# Fitting a minibinder to a phenylalanine and its neighbours

A phenylalanine sits among aliphatic side chains on the surface of an alphaproteobacterial nucleoside triphosphate pyrophosphatase, with several arginines nearby. This is the target site for a 76-residue minibinder. Every structure and binding effect described here is computed, not measured.

Target sequence: MNKPLILASASPTRRRLLAAAGIEFAQQAAGLNEKLIKQEFRSGGQGAADCALALADAKARAVAVRWPDALVIGADQILHCAGKWFDKPAEIEEVRTQLQSLRGLTHELVTAACVVEDRARVWHTLSSAQLSMRRFSDAFLDLYLMAEGPAVLGSVGAYRLEGRGIQLFDEIRGDYFAILGLPLLELAQFLRSRQVLGS

Starting binder: DKKSRDKAFFLLFILDIFYYALKDALEKYRDNGNDKDGEKFLEELKDEAQIFMVKLILYLDKNKKDDKDEDEDDDR

The two are predicted to dock like this:
């Protein structure tokens, strides 16, 4: 019995990750004001992991209303460092400011994914990665930003690990796919249990 | 408390429907070329519904975890 699989995300990176894994799915943006919601809950002292999961769930539910017979994948990612949460930068100057704030520190990237079926969360996973950014010079940062261009605006933390972003780091502990935005190993295991993927 | 958790699930179900109705209404309001004040009002309602929805999900997650922890922590 093959229920439709829907990714409740507008993220091009999450779409590419699923597609490259050979998973058939439809994509539908959830339309939530994520920045406003994260700001509200950060100021209330909510933990990043709990918030990321609740947002992933909320995104999946927003899509599931139109697709009651589908398995709907929700996902969210929160970067925090020294008690501060970081959102996607709006402009290149904000990229510089964020990278300067992360320089020489270890930040945590929390990635949540869940599946909603029949208006209920039937599966979830949380992934934590610790990324230690080296103390790059401002001159290096200028050349880096010039080379990367506006593509970094689409990423939490203002870096793309799959691109030149690896040059920013001394150490990375965590799952590569989860850092990119989707915990594929765990999701694939769930999809096998639902016979969406072959055993 | 199980009764409080059941009520929160019911509210979440209702809120899902309400949020979608707001989204639909906002799209139709914009398509009909209505005034900016009405559009802003509907957008603010949609945002508040989203915040409440996440609050309910956090509540449900916390109480599910607390129920499990309470069972394990009742031993003395």
């Amino acid at each position: 019995m093959n229920k439709p699989l829907i990714l409740a995300s507008a993220s091009p990176t999450r779409r590419r990750l699923l597609a490259a894994a050979g998973i058939e799915f439809a994509q539908q943006a959830a339309g939530l004001n994520e920045k406003l919601i994260k700001q509200e809950f950060r100021s209330g002292g909510q933990g990043a992991a709990d918030c990321a999961l609740a947002l992933a769930d909320a995104k999946a539910r927003a899509v599931a209303v139109r697709w009651p017979d589908a398995l709907v994948i929700g996902a969210d990612q929160i970067l925090h460092c020294a008690g501060k949460w970081f959102d996607k930068p709006a402009e290149i100057e904000e990229v510089r400011t964020q990278l300067q704030s992360l320089r020489g520190l270890t930040h945590e990237l929390v990635t949540a994914a869940c599946v909603v079926e029949d208006r209920a969360r039937v599966w979830h996973t949380l992934s934590s990665a610790q990324l230690s950014m080296r103390r790059f010079s401002d001159a290096f940062l200028d050349l880096y930003l010039m080379a990367e261009g506006p593509a970094v605006l689409g990423s939490v933390g203002a870096y793309r690990l799959e691109g030149r972003g690896i040059q920013l780091f001394d150490e990375i502990r965590g799952d590569y796919f989860a850092i990119l935005g989707l915990p594929l190993l765990e999701l694939a295991q769930f999809l096998r249990s639902r016979q969406v993927l072959g055993s | 408390d199980k009764k409080s958790r059941d009520k929160a699930f019911f509210l979440l179900f209702i809120l899902d429907i309400f949020y979608y109705a707001l989204k639909d209404a906002l799209e139709k309001y914009r398509d009909n070329g209505n005034d900016k004040d009405g559009e802003k009002f509907l957008e603010e309602l949609k945002d508040e519904a989203q915040i409440f929805m996440v609050k309910l999900i956090l509540y449900l997650d916390k109480n599910k975890k607390d129920d499990k922890d309470e069972d394990e922590d009742d031993d003395r």

The binder's second helix lies against that phenylalanine, the target's Phe41, while its first helix faces the target's Arg61, Arg66 and Arg119. Each trial alters the template, meaning the best design so far.

## Trial 1

Q: Does Val54→Leu with Asp61→Trp improve binding, or is it a liability?

A: It's a predicted liability, so the template stands. In the second helix, Val54 rests on the target's Ile37 and Phe41, and Asp61 forms a salt bridge with target Arg121. The variant has no reliable pose; extra bulk or the lost charge could be responsible.

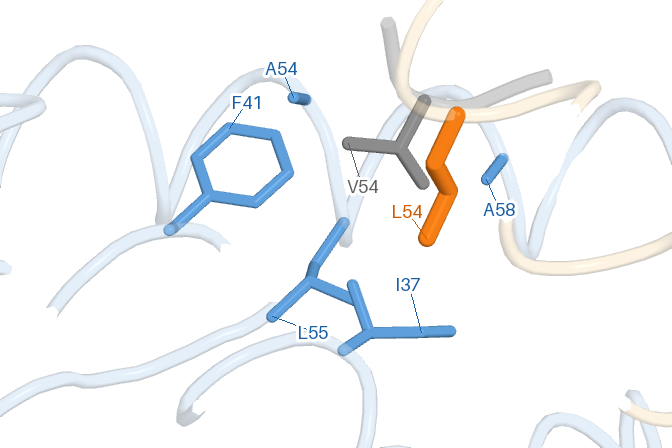
Val54→Leu, with the old side chain gray, the new one orange, and target residues including Ile37 and Phe41 blue. In every panel, a dashed line is a polar contact in that particular model; the text counts only contacts that most of the models share.

## Trial 2

Q: With Leu12→Ala and Ile17→Glu, is binding tightened or loosened?

A: Seemingly neither, by prediction, and both are dropped. In the first helix, Leu12 leans on target Arg61 and Ile17 grazes target Arg119. The variant cannot be placed with confidence, so contacts don't explain the tie.

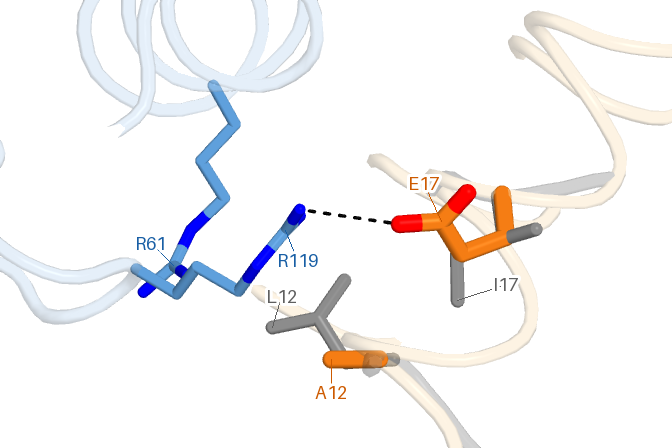
Leu12→Ala and Ile17→Glu beside the target's Arg61 and Arg119.

## Trial 3

Q: Would Asp16→Glu with Asn34→Glu be considered affinity-maturing?

A: Yes, predicted affinity rises sharply, and both changes enter the template. Asp16, in the first helix, already touches target Arg61; the longer glutamate adds a salt bridge. The binder's Tyr19 also engages the target's Gly31 and Leu32, and binder Gln50 reaches target Ile37. Loop position 34 makes no lasting contact either way, so Glu16 is the likelier contributor, though it isn't tested alone.

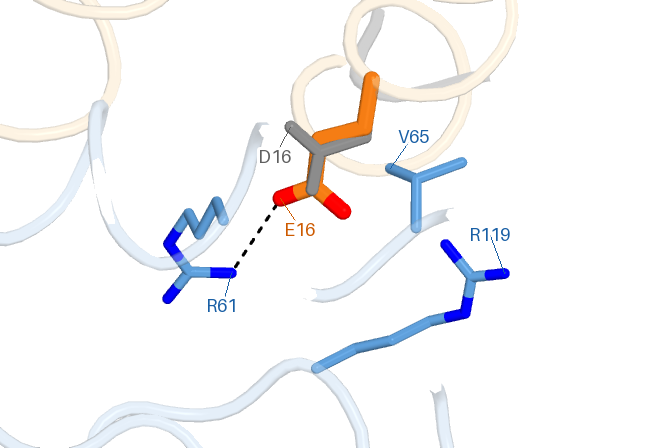
Asp16→Glu with the target's Arg61, Val65 and Arg119.

## Trial 4

Q: Do Asp47→Ser and Ile57→Lys improve binding, or are they a liability?

A: They're a large predicted liability and are discarded. In the second helix, Asp47 meets target Leu36, while Ile57 covers the target's Ala54, Asp57 and Ala58. No dependable pose emerges. Burying lysine's charge against alanines is plausibly costly, but the serine may matter too.

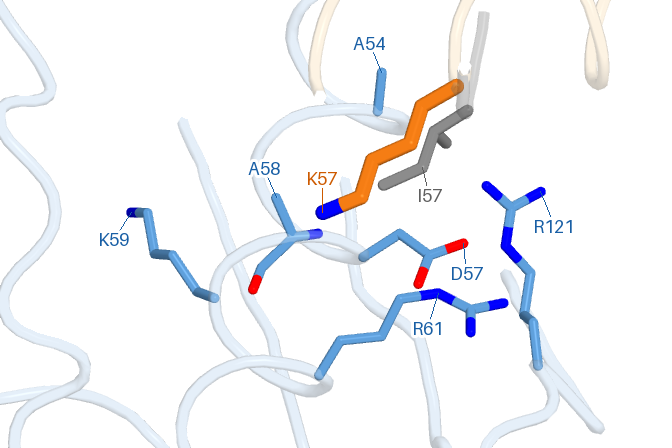
Ile57→Lys laid onto the earlier design's pose, near the target's Ala54, Asp57 and Ala58.

## Trial 5

Q: With Tyr20→Met and Lys23→Gln, is binding tightened or loosened?

A: Tightened, by the look of the model, and both first-helix changes are kept. Met20 retains tyrosine's packing on the target's Val65 and Arg66 and adds a backbone hydrogen bond to that arginine. Gln23, like the lysine, only brushes the target. Binder Asp24 gains a salt bridge to target Arg66, and binder Glu16 reaches target Val65. Removing a bulky ring and a positive charge may let the arginine approach.

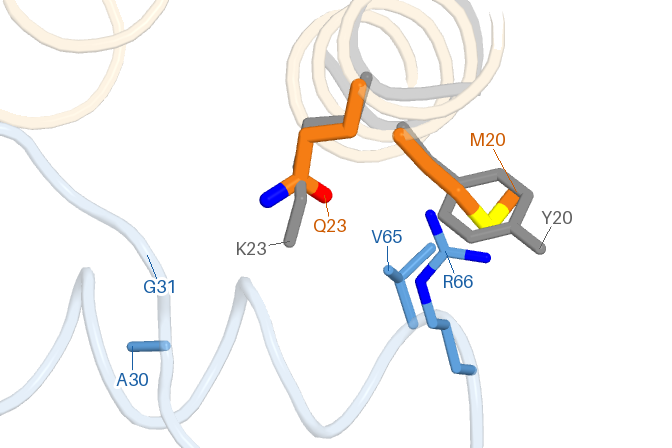
Tyr20→Met and Lys23→Gln with the target's Ala30, Gly31, Val65 and Arg66.

## Trial 6

Q: Would Met20→Phe with Lys46→Arg count as affinity-maturing?

A: No, predicted affinity erodes, and the template stays. Phe20 still touches the target's Val65 and Arg66, but the backbone hydrogen bond disappears, as does binder Asp24's salt bridge. In the second helix, Arg46 loses lysine's faint contact with target Gly31. A flexible chain may suit position 20 better than a ring.

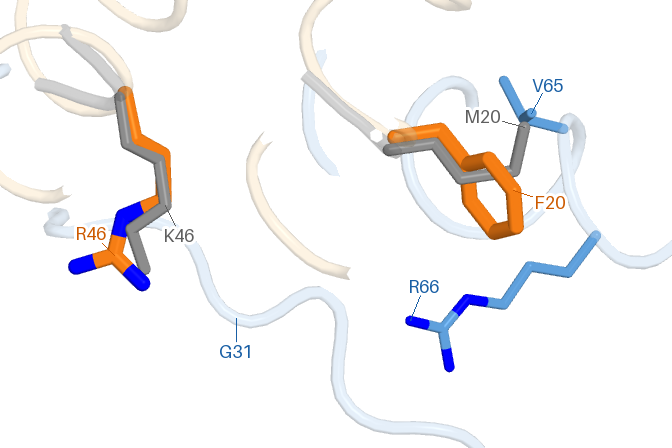
Met20→Phe and Lys46→Arg with the target's Gly31, Val65 and Arg66.

## Trial 7

Q: Does Val54→Ala improve binding, or is it a liability?

A: It's a liability in the model, so valine remains. Alanine keeps contact with target Phe41 but no longer reaches target Ile37, and binder Ile51 slips off that phenylalanine. A new salt bridge from binder Lys55 to target Glu40 apparently cannot offset the thinner packing.

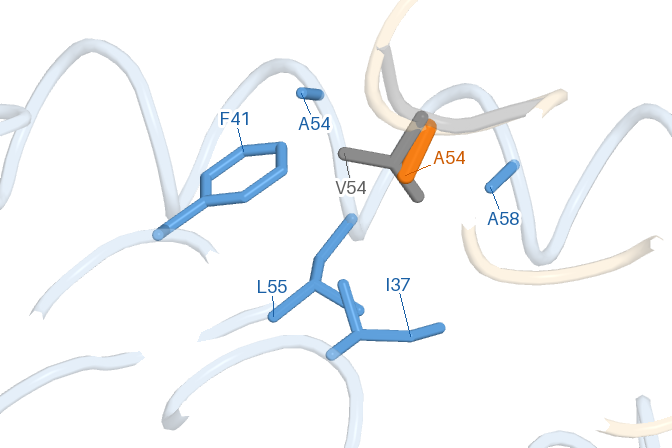
Val54→Ala facing the target's Ile37 and Phe41.

## Trial 8

Q: With Phe13→Met and Asp47→Asn, is binding tightened or loosened?

A: Neither, as computed, and the template holds. Met13 still lies against target Arg119 and adds a backbone hydrogen bond, while Asn47 stays on target Leu36. Binder Glu16 gains a salt bridge to target Arg119, but binder Met20 loses its hydrogen bond, perhaps evening things out.

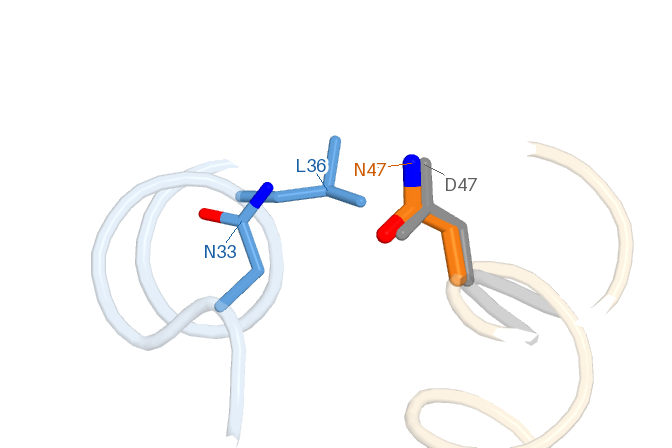
Asp47→Asn beside the target's Asn33 and Leu36.

## Trial 9

Q: Would Ile57→Met with Leu58→Met mature affinity?

A: No, predicted affinity falls steeply, and neither is kept. These second-helix neighbours share target Ala54, and Leu58 also touches the target's Phe41, Gln46 and Asp50. The variant's placement is uncertain. Methionine is hydrophobic too, so branched shape may matter at one or both positions.

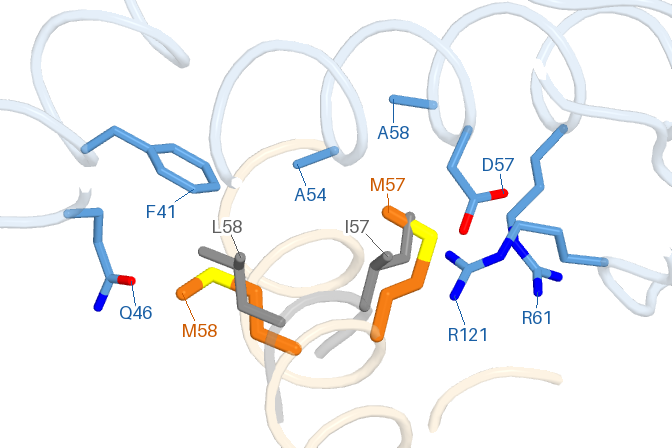
Ile57→Met and Leu58→Met near the target's Phe41, Ala54 and Ala58.

## Trial 10

Q: Do Ile17→Leu and Val54→His improve binding, or are they a liability?

A: They're a severe predicted liability and are set aside. Ile17 only skims target Val65, whereas Val54 nestles against the target's Ile37 and Phe41. With no trustworthy pose, a polar ring crowding that greasy patch is only the likelier explanation.

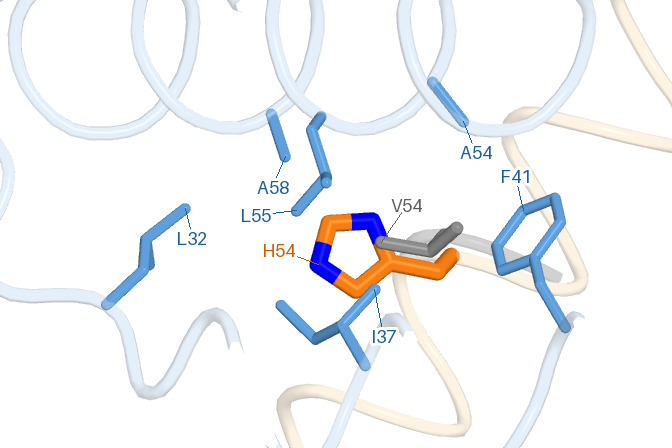
Val54→His among the target's Leu32, Ile37 and Phe41.

## Trial 11

Q: With Tyr19→Asn, is binding tightened or loosened?

A: Tightened, the prediction says, and Asn19 joins the template. This first-helix tyrosine hydrogen-bonds to the backbone of target Gly31 and rests on the target's Leu32 and Ala62; asparagine merely grazes that alanine. However, binder Gln23 now bonds to the target backbone at Ala30 and Gly31, and binder Asp47 to target Asn33. Removing the ring seems to make room for other polar contacts.

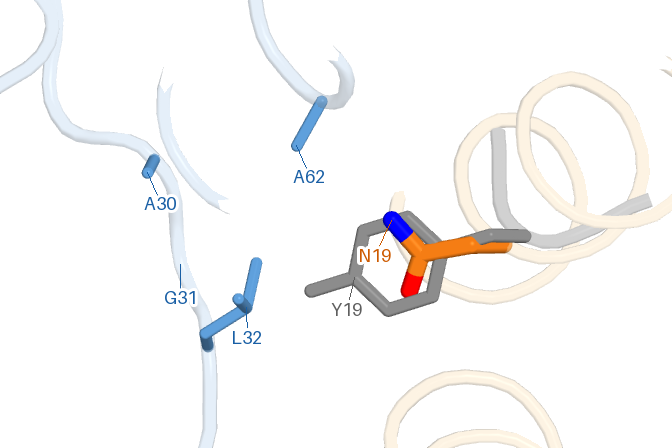
Tyr19→Asn with the target's Ala30, Gly31, Leu32 and Ala62.

## Trial 12

Q: Would Lys46→Asn with Met53→Asn be considered affinity-maturing?

A: No, modelled affinity erodes, and both are dropped. In the second helix, Lys46 brushes target Gly31 and Met53 covers target Ala58; neither asparagine holds a contact. Losing methionine's hydrophobic cover probably matters more.

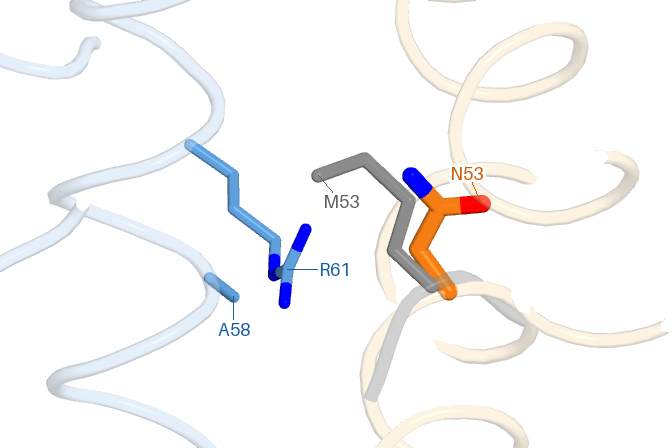
Met53→Asn beside the target's Ala58 and Arg61.

## Trial 13

Q: Do Phe13→His and Ile51→Val improve binding, or are they a liability?

A: Neither; they're predicted to be neutral and aren't adopted. His13 keeps the packing on target Arg119 and adds a hydrogen bond. In the second helix, the shorter Val51 releases target Leu36 but retains the target's Glu40 and Phe41.

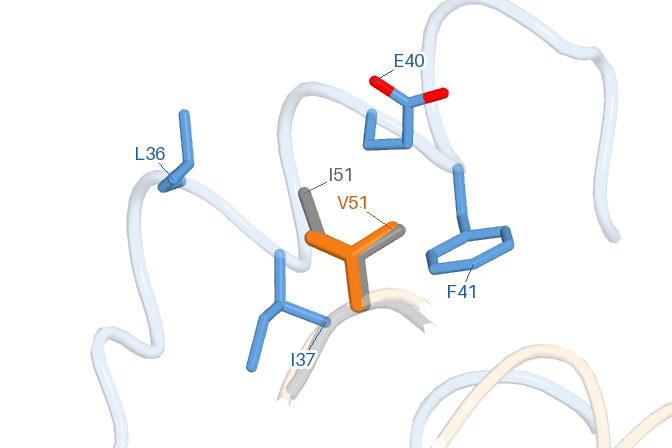
Ile51→Val with the target's Leu36, Glu40 and Phe41.

## Trial 14

Q: With Phe13→His and Ala25→Gly, is binding tightened or loosened?

A: Seemingly neither in the model, so the template is unchanged. Histidine lies against target Arg119 much as phenylalanine does, this time without a hydrogen bond. First-helix position 25 has no persistent target contact in either form.

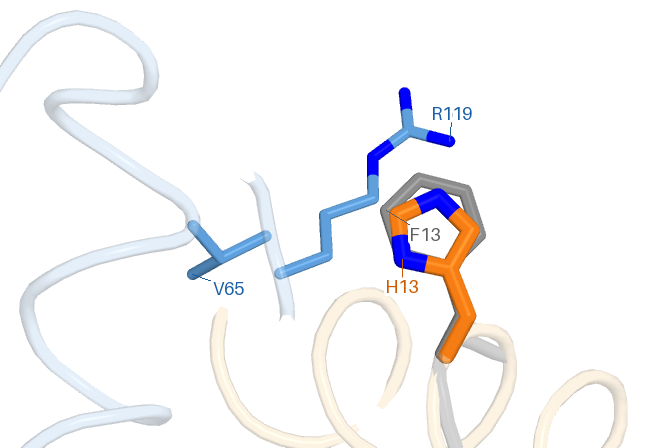
Phe13→His near the target's Val65 and Arg119.

## Trial 15

Q: Would Glu16→Lys with Val54→Phe count as affinity-maturing?

A: No, predicted affinity drops heavily, and both are rejected. Lysine puts a positive charge where glutamate pairs with target Arg61, and phenylalanine brings a large ring to valine's seat on the target's Ile37 and Phe41. No convincing pose results; repulsion, crowding or both could be the cause.

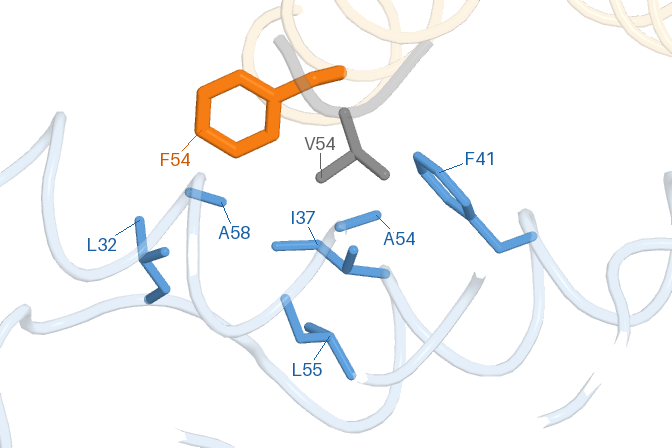
Val54→Phe among the target's Leu32, Ile37 and Phe41.

## Trial 16

Q: Does Asp61→Gln improve binding, or is it a liability?

A: Neither; it's computed as neutral, and aspartate stays. Glutamine trades the salt bridge with target Arg121 for hydrogen bonds to that arginine and the backbone of target Ala54, plus nearby packing. Charge appears replaceable here.

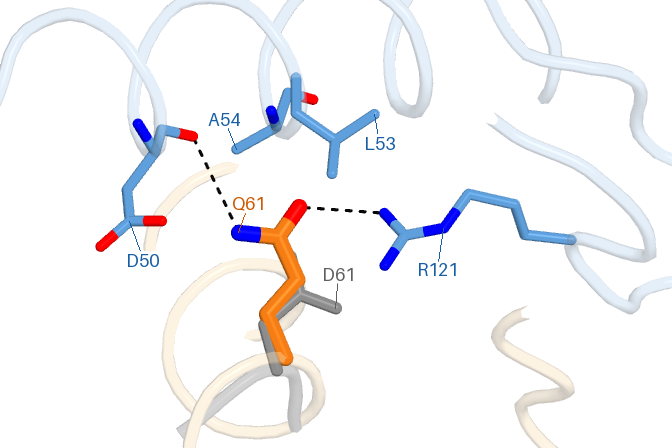
Asp61→Gln with the target's Leu53, Ala54 and Arg121.

## Trial 17

Q: With Ile51→Val alone, is binding tightened or loosened?

A: Neither, by prediction, so isoleucine remains. Valine swaps target Leu36 for target Ile37 while holding the target's Glu40 and Phe41. Either branched side chain seems adequate.

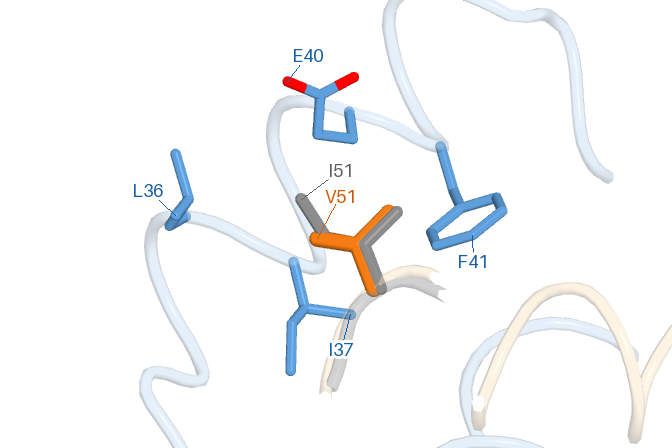
Ile51→Val beside the target's Leu36, Ile37, Glu40 and Phe41.

## Trial 18

Q: Would Leu12→Ala be considered an affinity-maturing change?

A: No, it greatly erodes predicted affinity, and leucine stays. Alanine loses touch with target Arg61, and binder Gln23 loses its hydrogen bonds to the target. Leu12 may brace the first helix. Trial 2's neutral result could reflect its accompanying change, or a template that lacked those bonds.

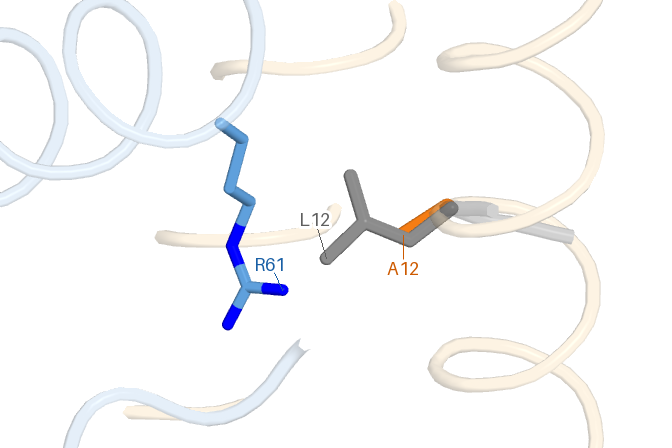
Leu12→Ala beside the target's Arg61.

## What this target wants

The best design is the template from trial 11, carrying Asp16→Glu, Tyr19→Asn, Tyr20→Met, Lys23→Gln and Asn34→Glu. It is predicted to bind far better than the start, with a confidently modelled interface.

Final binder: DKKSRDKAFFLLFILEIFNMALQDALEKYRDNGEDKDGEKFLEELKDEAQIFMVKLILYLDKNKKDDKDEDEDDDR

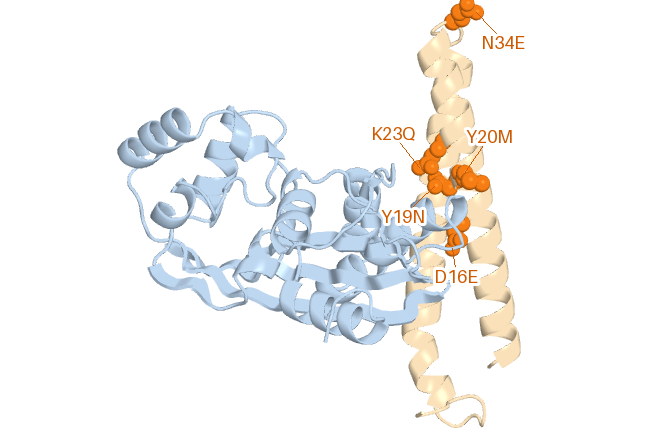
The final complex, with the target pale blue, the binder pale orange, and side chains that differ from the start as orange spheres.

On the binder's second helix, the predictions favor closely fitted hydrophobic side chains around the target's Phe41, Ala54 and Ala58: valine at 54, isoleucine or valine at 51 and, judging from paired changes, Met53, Ile57 and Leu58. Binder Gln50 bonds to the target backbone but is never varied.

On the first helix, they favor Leu12 and Glu16 against target Arg61, flexible Met20 and acidic Asp24 at target Arg66, and a small Asn19 alongside hydrogen-bonding Gln23. Binder positions 13 and 61 are more forgiving.

The predictions argue against shrinking Val54 or, in the final design, Leu12. Less certainly, because the changes come in pairs, they disfavor bulk at 54, a ring at 20, a short polar residue at 53, and lysine at 16 or 57.